# Designing a minibinder against MraZ

The target is MraZ, a transcriptional regulator from Mycoplasmatota.

Target sequence: MVNIIYGQHSRNADDKNRVILPAAIRDYLGNKFMLSIGFDGNADLRTKEEFMRYINMLEDQSLFDKRARIITRSILGNSFEITLDSMNRMTLPKYIVEKLAIHKEIIFVGAGSLVEMWSKERFDNFEKEYSADDLAAIAQEISNK

The site combines strands and loops around the target's Y6, F39 and E116 with helices carrying M57, L135 and I142. An 84-residue binder meets it with two helices.

Starting design: QLMSPEEKRNMISTLKVFIRYIKFYQKMYKEFKKKAEGGDEEAAALAAAIEKILRDLKREFRRFLKFFLQALEDDERARRRRRQ

Folding the sequences together gives this model.
Amino acid sequence: MVNIIYGQHSRNADDKNRVILPAAIRDYLGNKFMLSIGFDGNADLRTKEEFMRYINMLEDQSLFDKRARIITRSILGNSFEITLDSMNRMTLPKYIVEKLAIHKEIIFVGAGSLVEMWSKERFDNFEKEYSADDLAAIAQEISNK
Amino acid sequence: QLMSPEEKRNMISTLKVFIRYIKFYQKMYKEFKKKAEGGDEEAAALAAAIEKILRDLKREFRRFLKFFLQALEDDERARRRRRQ
């Protein structure tokens, strides 16, 4: 069984917008993976296999729906294949740096088959939006008691 | 072995990511389901796709939650043994 990827990892981008992937995250994602713009001003990192699984769930509905296609197209149009260099660095396209508002510090958060990537500033704001009560209520709903 | 406050915070951060994604897709599901009740067959198809995504996400969440709760229980037992 593959280890569960979790927790926060902080890294700094260099002057050429390259960031070294934390070892646990690199071990999970490999040298080639997908980066997608998320819905809260973050990016999502997935293995290519997991990305295709995600897309295929949407495409299973495509025979009768242009709106499933619209969602899929939005995800695909905001997704990039990343290849790490020999130093295990990911070079961030300028578009990604601007969309994520990355200044220097980048936060990676593992969540099962998904890794989130945030600017430090946006991550700190995200951390303030959820209370322990919110977590407990949703966990109870999801856990099926 | 004792769980550090940092390790606990790291697990909580992962829980927050799961919850945010689940809440996002639940909101989308409700919106498309409502349109489907009005006869929009494309919205019905989207709701079905989102439902599959939610099932997978909830399954992963439950696995991680079980891991987290077990870690908390193990930590509590270790702390009691040290204080005796």

Nothing here is measured in a lab: the structures and the outcomes are all computed predictions. Each trial makes one or more swaps in the template, meaning the best design so far, and is compared with it. Swaps always refer to binder residues.

## Trial 1: V17I

Problem: With V17I, is the binder predicted to become less sticky toward the target?

Solution: Yes, less sticky. In the binder's first helix, V17 nestles against the target's V109, A111 and E116. Isoleucine adds just one carbon, which may be too much for this spot, though the variant's placement is too uncertain to show a clash. The template stands.

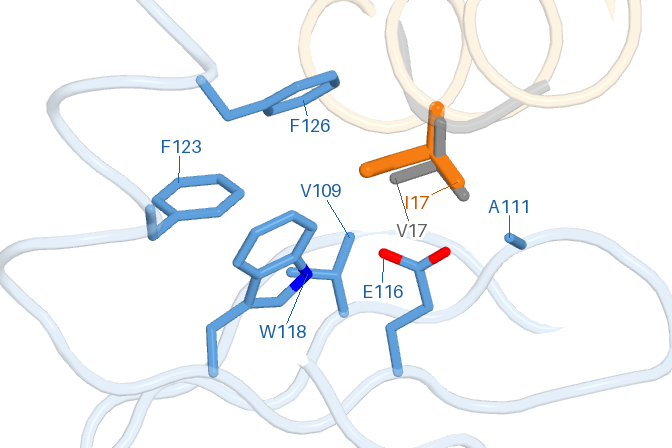
V17I near the target's V109, A111 and E116, with the old side chain gray, the new one orange and target residues blue. Each close-up shows one of several predicted models, with close polar atoms joined by dashes; some don't hold up in repeat predictions, and the text doesn't count them.

## Trial 2: L46Q and R63L

Problem: Suppose someone swaps in L46Q and R63L. Is that a predicted upgrade for binding?

Solution: No, more of a wash. In the second helix, L46 rests on the target's R67, A68 and I71, while R63 only grazes the target's M1. One swap adds polarity and the other removes charge. The variant cannot be placed reliably, so the tie is doubtful and contacts cannot explain it. Neither swap is kept.

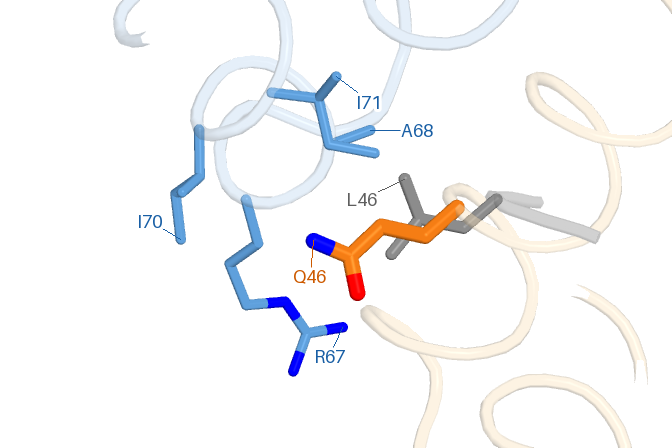
L46Q beside the target's R67, A68 and I71.

## Trial 3: F24V

Problem: Does the F24V variant lose predicted affinity for the target?

Solution: No, predicted affinity is preserved. The first helix's F24 lies against the target's F39, and the smaller valine still reaches it. The binder's M28 now meets that ring too, and the binder's K16 and V17 touch the target's F126, perhaps making up for the lost bulk. The template keeps F24.

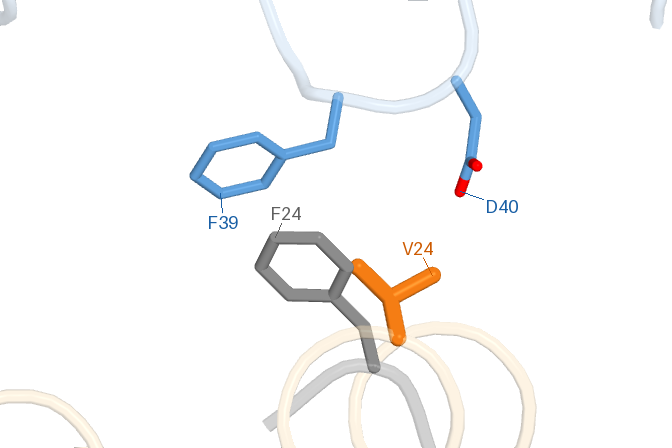
F24V beside the target's F39 and D40.

## Trial 4: M11R and R62L

Problem: With M11R and R62L, is the binder expected to become less sticky?

Solution: Yes, less sticky. The first helix's M11 leans on the target's Y6, and the second helix's R62 brushes the target's I142, S143 and N144. Putting a charge in place of methionine could be costly, as could losing arginine's polar tip. With no trustworthy placement and both swaps made together, the cause stays open. Both are dropped.

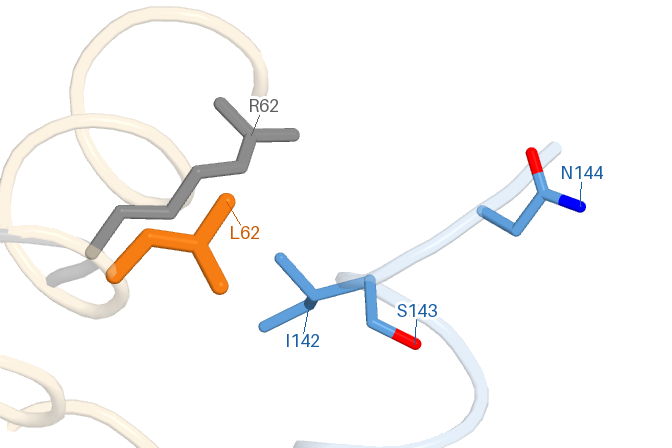
R62L near the target's I142, S143 and N144.

## Trial 5: R20K

Problem: Suppose R20K is swapped in. Would modelled binding get an upgrade?

Solution: Yes, an upgrade. From the first helix, R20 forms salt bridges with the target's D40 and E116 and touches its F126. Lysine preserves all this and also lies against the target's F39 and D40. Nearby, the binder's S13 gains a hydrogen bond to the target's E127. The slimmer cation may fit better between these acids and rings. R20K enters the template.

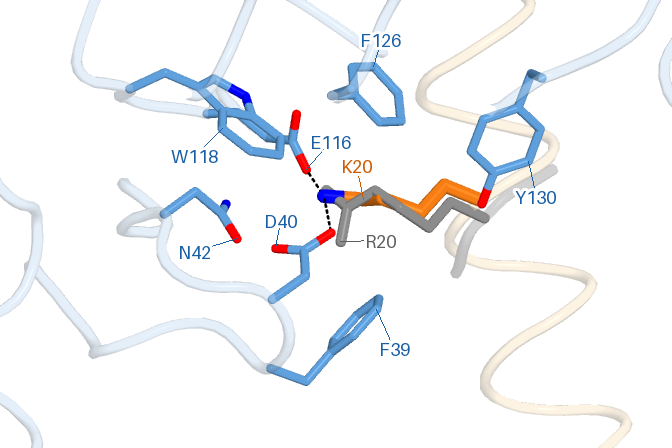
R20K among the target's F39, D40, E116 and F126.

## Trial 6: M11Y and K52R

Problem: Does a variant with M11Y and K52R lose computed affinity?

Solution: No, it gains computed affinity. Tyrosine takes over methionine's contact with the target's Y6, now ring against ring. In the second helix, K52 simply touches the target's M57, whereas arginine hydrogen-bonds to that residue's backbone and forms a salt bridge with the target's D60. Either change could outweigh the hydrogen bond lost between the binder's R62 and the target's I142 backbone. Both are carried forward.

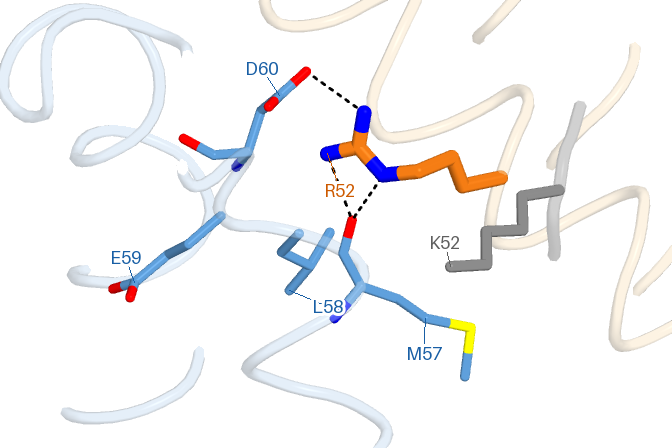
K52R beside the target's M57, E59 and D60.

## Trial 7: F64Y

Problem: With F64Y, does the binder become less sticky in the prediction?

Solution: Yes, far less sticky. The second helix's F64 sits against the target's Y6. Tyrosine adds only a hydroxyl, but that group needs both room and a hydrogen-bond partner, and it may find neither here. This is an inference, since the variant has no dependable placement. F64 stays.

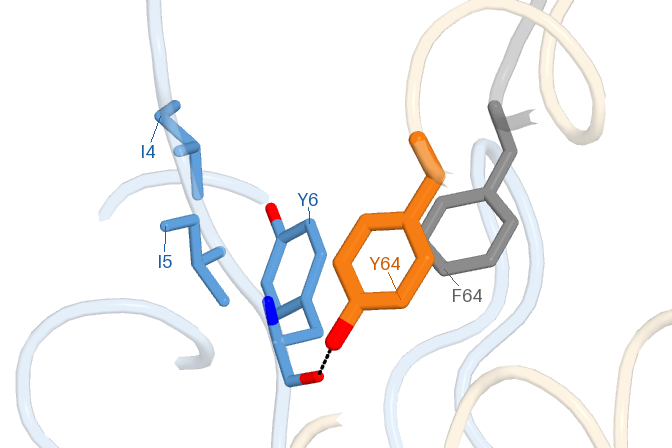
F64Y near the target's I4, I5 and Y6.

## Trial 8: K16R

Problem: Suppose someone swaps in K16R. Is an upgrade in binding expected?

Solution: Yes, an upgrade. The first helix's K16 touches the target's F126, Y130 and L135, and engages the target's E127 through a salt bridge and a backbone hydrogen bond. Arginine lies along the target's F126, E127 and L135 and hydrogen-bonds to its Y130 backbone instead. The broad, flat tip may suit this surface better, even with no salt bridge seen here. K16R joins the template.

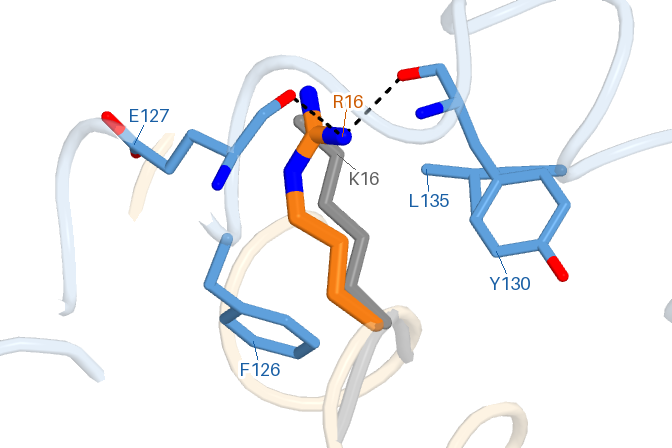
K16R among the target's F126, E127, Y130 and L135.

## Trial 9: F64W

Problem: Is the F64W variant predicted to lose affinity?

Solution: Yes, predicted affinity is lost. Tryptophan keeps phenylalanine's contact with the target's Y6 and also reaches its I4, so the contacts alone do not explain the drop. Tyrosine and tryptophan both add bulk and a polar group, which suggests that this spot prefers a compact, wholly nonpolar ring. The template retains F64.

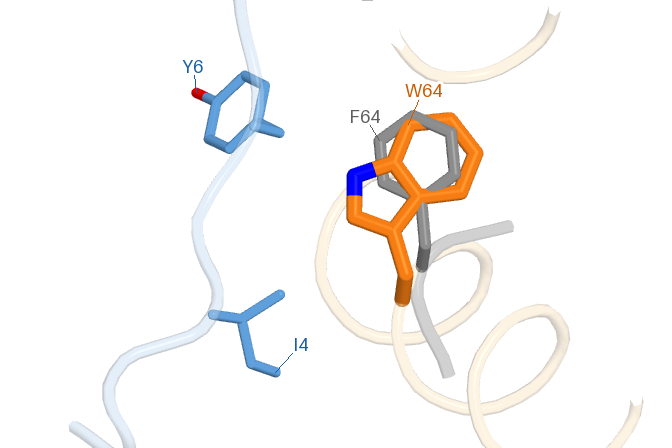
F64W beside the target's I4 and Y6.

## Trial 10: F24V

Problem: With F24V on the current template, is the binder predicted to become less sticky?

Solution: No, about equally sticky. Valine again holds the contact with the target's F39, and the binder's Y25 and M28 join it there. A similar result on two templates suggests that position 24 needs no aromatic ring. The swap is not adopted.

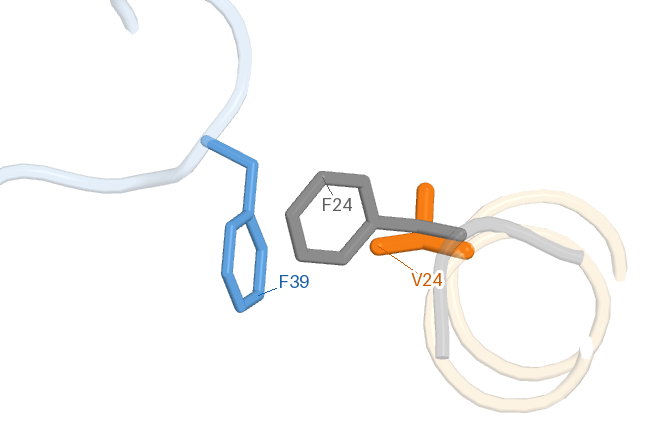
F24V against the target's F39.

## Trial 11: D40E

Problem: Suppose D40E is swapped in. Is that an upgrade for computed binding?

Solution: No, more of a wash. The binder's D40 sits in the loop between its helices. It pairs with the target's R67 in the starting design but has no lasting target contact in the current template. The longer glutamate finds none either, so the template is unchanged.

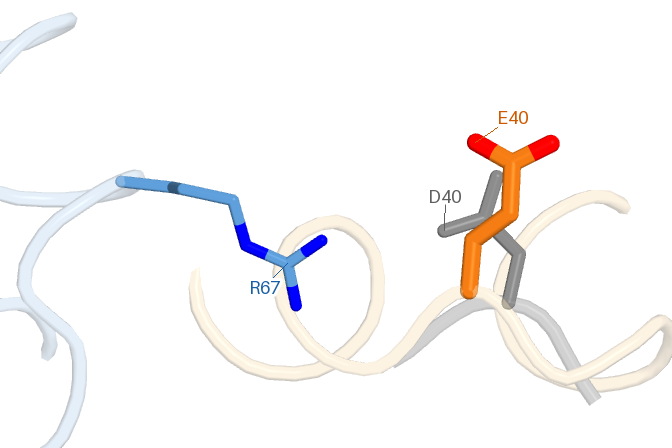
The binder's D40E with the target's R67.

## Trial 12: I53L

Problem: Does the I53L variant lose modelled affinity?

Solution: No, modelled affinity is preserved. In the second helix, I53 contacts the target's Y54 and L58, while leucine contacts the target's Y54 and M57. This hydrophobic patch seems to accept either branching pattern, trading one neighbour for another. The template keeps I53.

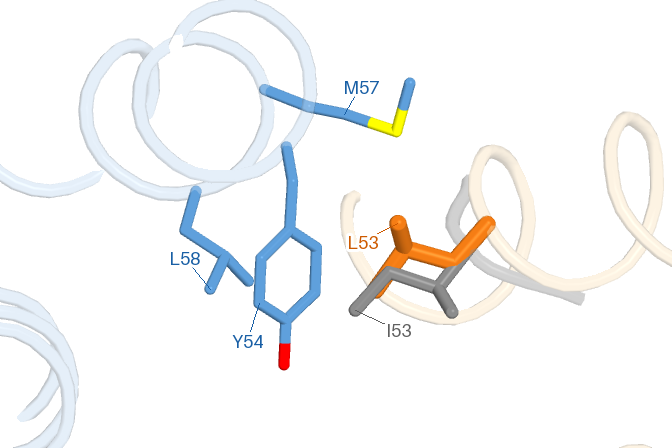
I53L among the target's Y54, M57 and L58.

## Trial 13: Y21W

Problem: With Y21W, should we expect a less sticky binder?

Solution: No, it is predicted to be about equally sticky. The first helix's Y21 hydrogen-bonds to the target's D44 and E116 and rests on its L114. Tryptophan keeps the E116 bond and the L114 contact but gives up the D44 bond. A different large side chain that donates a hydrogen bond apparently serves as well. Y21 remains in the template.

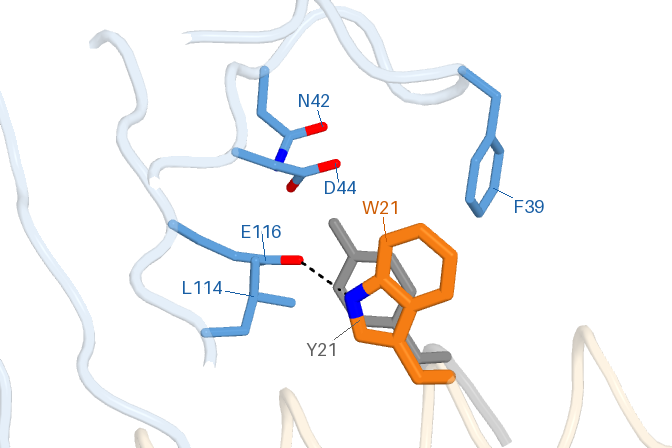
Y21W near the target's D44, L114 and E116.

## Trial 14: L46F and L65F

Problem: Suppose someone swaps in L46F and L65F. Does predicted binding get an upgrade?

Solution: No, more of a wash. Both positions are in the second helix. L46 touches the target's I71, and phenylalanine extends to its L58 and A68 as well. L65 skims the target's A139 and S143, whereas phenylalanine settles against those and its Q140. The binder's A49 meanwhile loses the target's L58. Wider hydrophobic contact brings no clear net gain, and neither swap is kept.

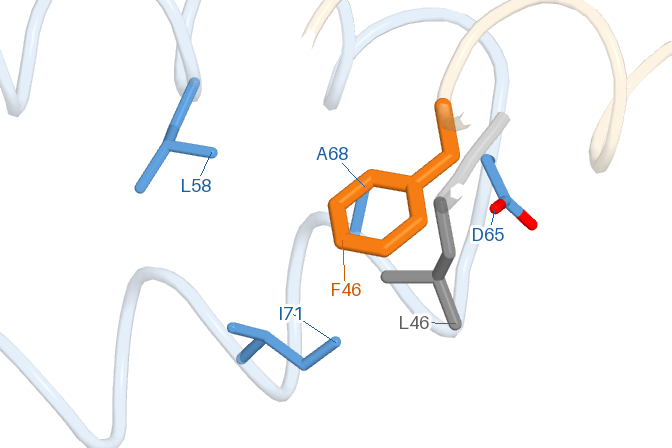
L46F among the target's L58, A68 and I71.

## Trial 15: A48R and E60Q

Problem: Does a variant with A48R and E60Q lose predicted affinity?

Solution: No, it gains predicted affinity. In the second helix, A48 has no stable target contact, while arginine just reaches the target's D60. The binder's E60 hydrogen-bonds to the target's S113 but lies near the like-charged target E50. Glutamine removes that repulsion and bonds to both the side chain and backbone of that serine. Both swaps plausibly suit this acidic region, though their shares cannot be separated. Both enter the template.

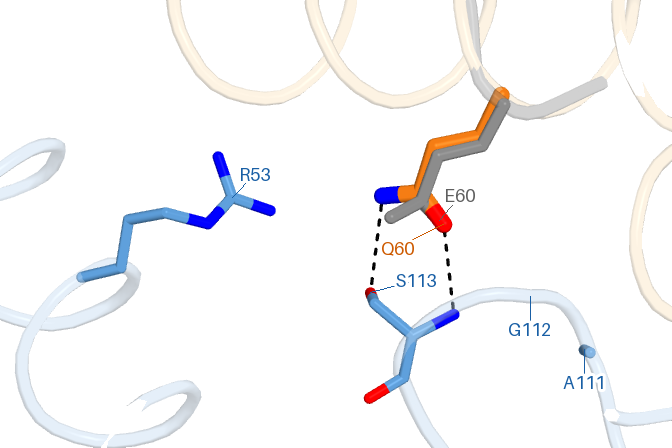
E60Q near the target's R53, G112 and S113.

## Trial 16: R16K and F18A

Problem: With R16K and F18A, is the modelled binder less sticky?

Solution: Yes, less sticky. Here the binder's R16 forms a salt bridge with the target's E127 and a hydrogen bond to its Y130 backbone, and lysine retains the bridge but not the bond. The first helix's F18 covers the target's A111 and G112, contacts that alanine loses. Trial 8 already favors arginine at 16, so the loss cannot be pinned on F18A alone. Both swaps are discarded.

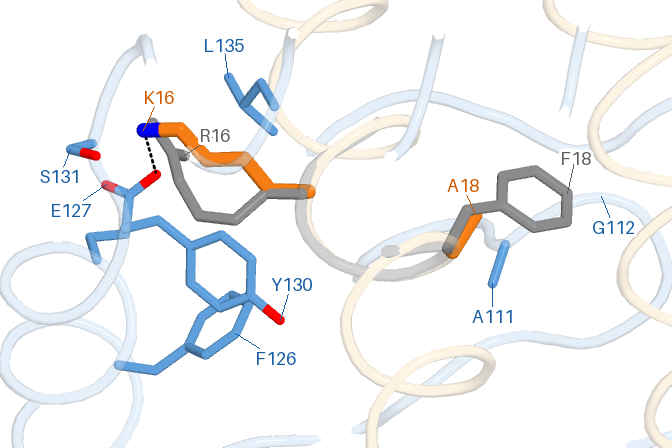
R16K and F18A with the target's A111, G112, E127 and Y130.

## Trial 17: Y21R and F67I

Problem: Suppose Y21R and F67I are swapped in. Is that a predicted upgrade for binding?

Solution: Yes, an upgrade. Arginine replaces tyrosine's hydrogen bonds to the target's D44 and E116 with salt bridges, keeps the contact with its L114 and reaches its F39. That pairing may outweigh the nearby positive charge of the target's R46. In the second helix, F67 touches the target's Y6, while isoleucine touches its I4 too. Either swap could be responsible, and both are kept.

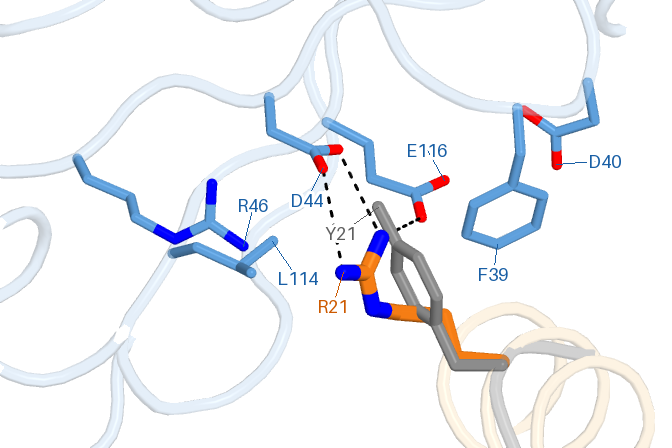
Y21R among the target's F39, D44, R46, L114 and E116.

## The best design

The best design overall comes from trial 17 and carries M11Y, K16R, R20K, Y21R, A48R, K52R, E60Q and F67I. Its interface is modelled with confidence, and it is predicted to bind far better than the start.

Final design: QLMSPEEKRNYISTLRVFIKRIKFYQKMYKEFKKKAEGGDEEAAALARAIERILRDLKRQFRRFLKIFLQALEDDERARRRRRQ

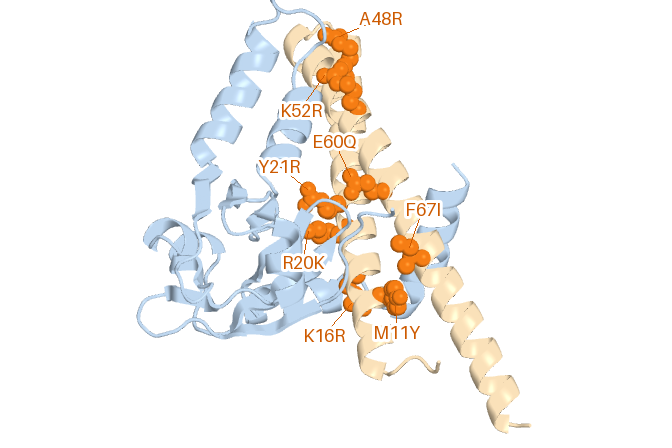
The whole final complex, with the target pale blue, the binder pale orange and side chains that differ from the start as orange spheres.

## What this target wants

Along the binder's first helix, the predictions favor positive side chains facing the target's acids. Arginine is preferred at 16, by the target's E127 and Y130, and lysine at 20, by its D40 and E116. Arginine at 21 pairs with the target's D44 and E116. In the second helix, they favor arginines at 48 and 52 near the target's D60, and neutral glutamine at 60 by its S113. The support for 21, 48, 52 and 60 comes only from paired swaps.

Among nonpolar contacts, the predictions favor valine at binder position 17, against the target's V109 and A111, and phenylalanine at 64, against its Y6. The binder's Y11 and I67 also meet that tyrosine, and its F18 covers the target's A111 and G112, though none is tested alone. Binder positions 24 and 53 tolerate the other hydrophobic residues tried.

The predictions argue against isoleucine at 17, against tryptophan and especially tyrosine at 64, and against the pairs M11R with R62L and R16K with F18A. Enlarging 46 and 65 together, or lengthening the loop acid at 40, brings no clear predicted benefit.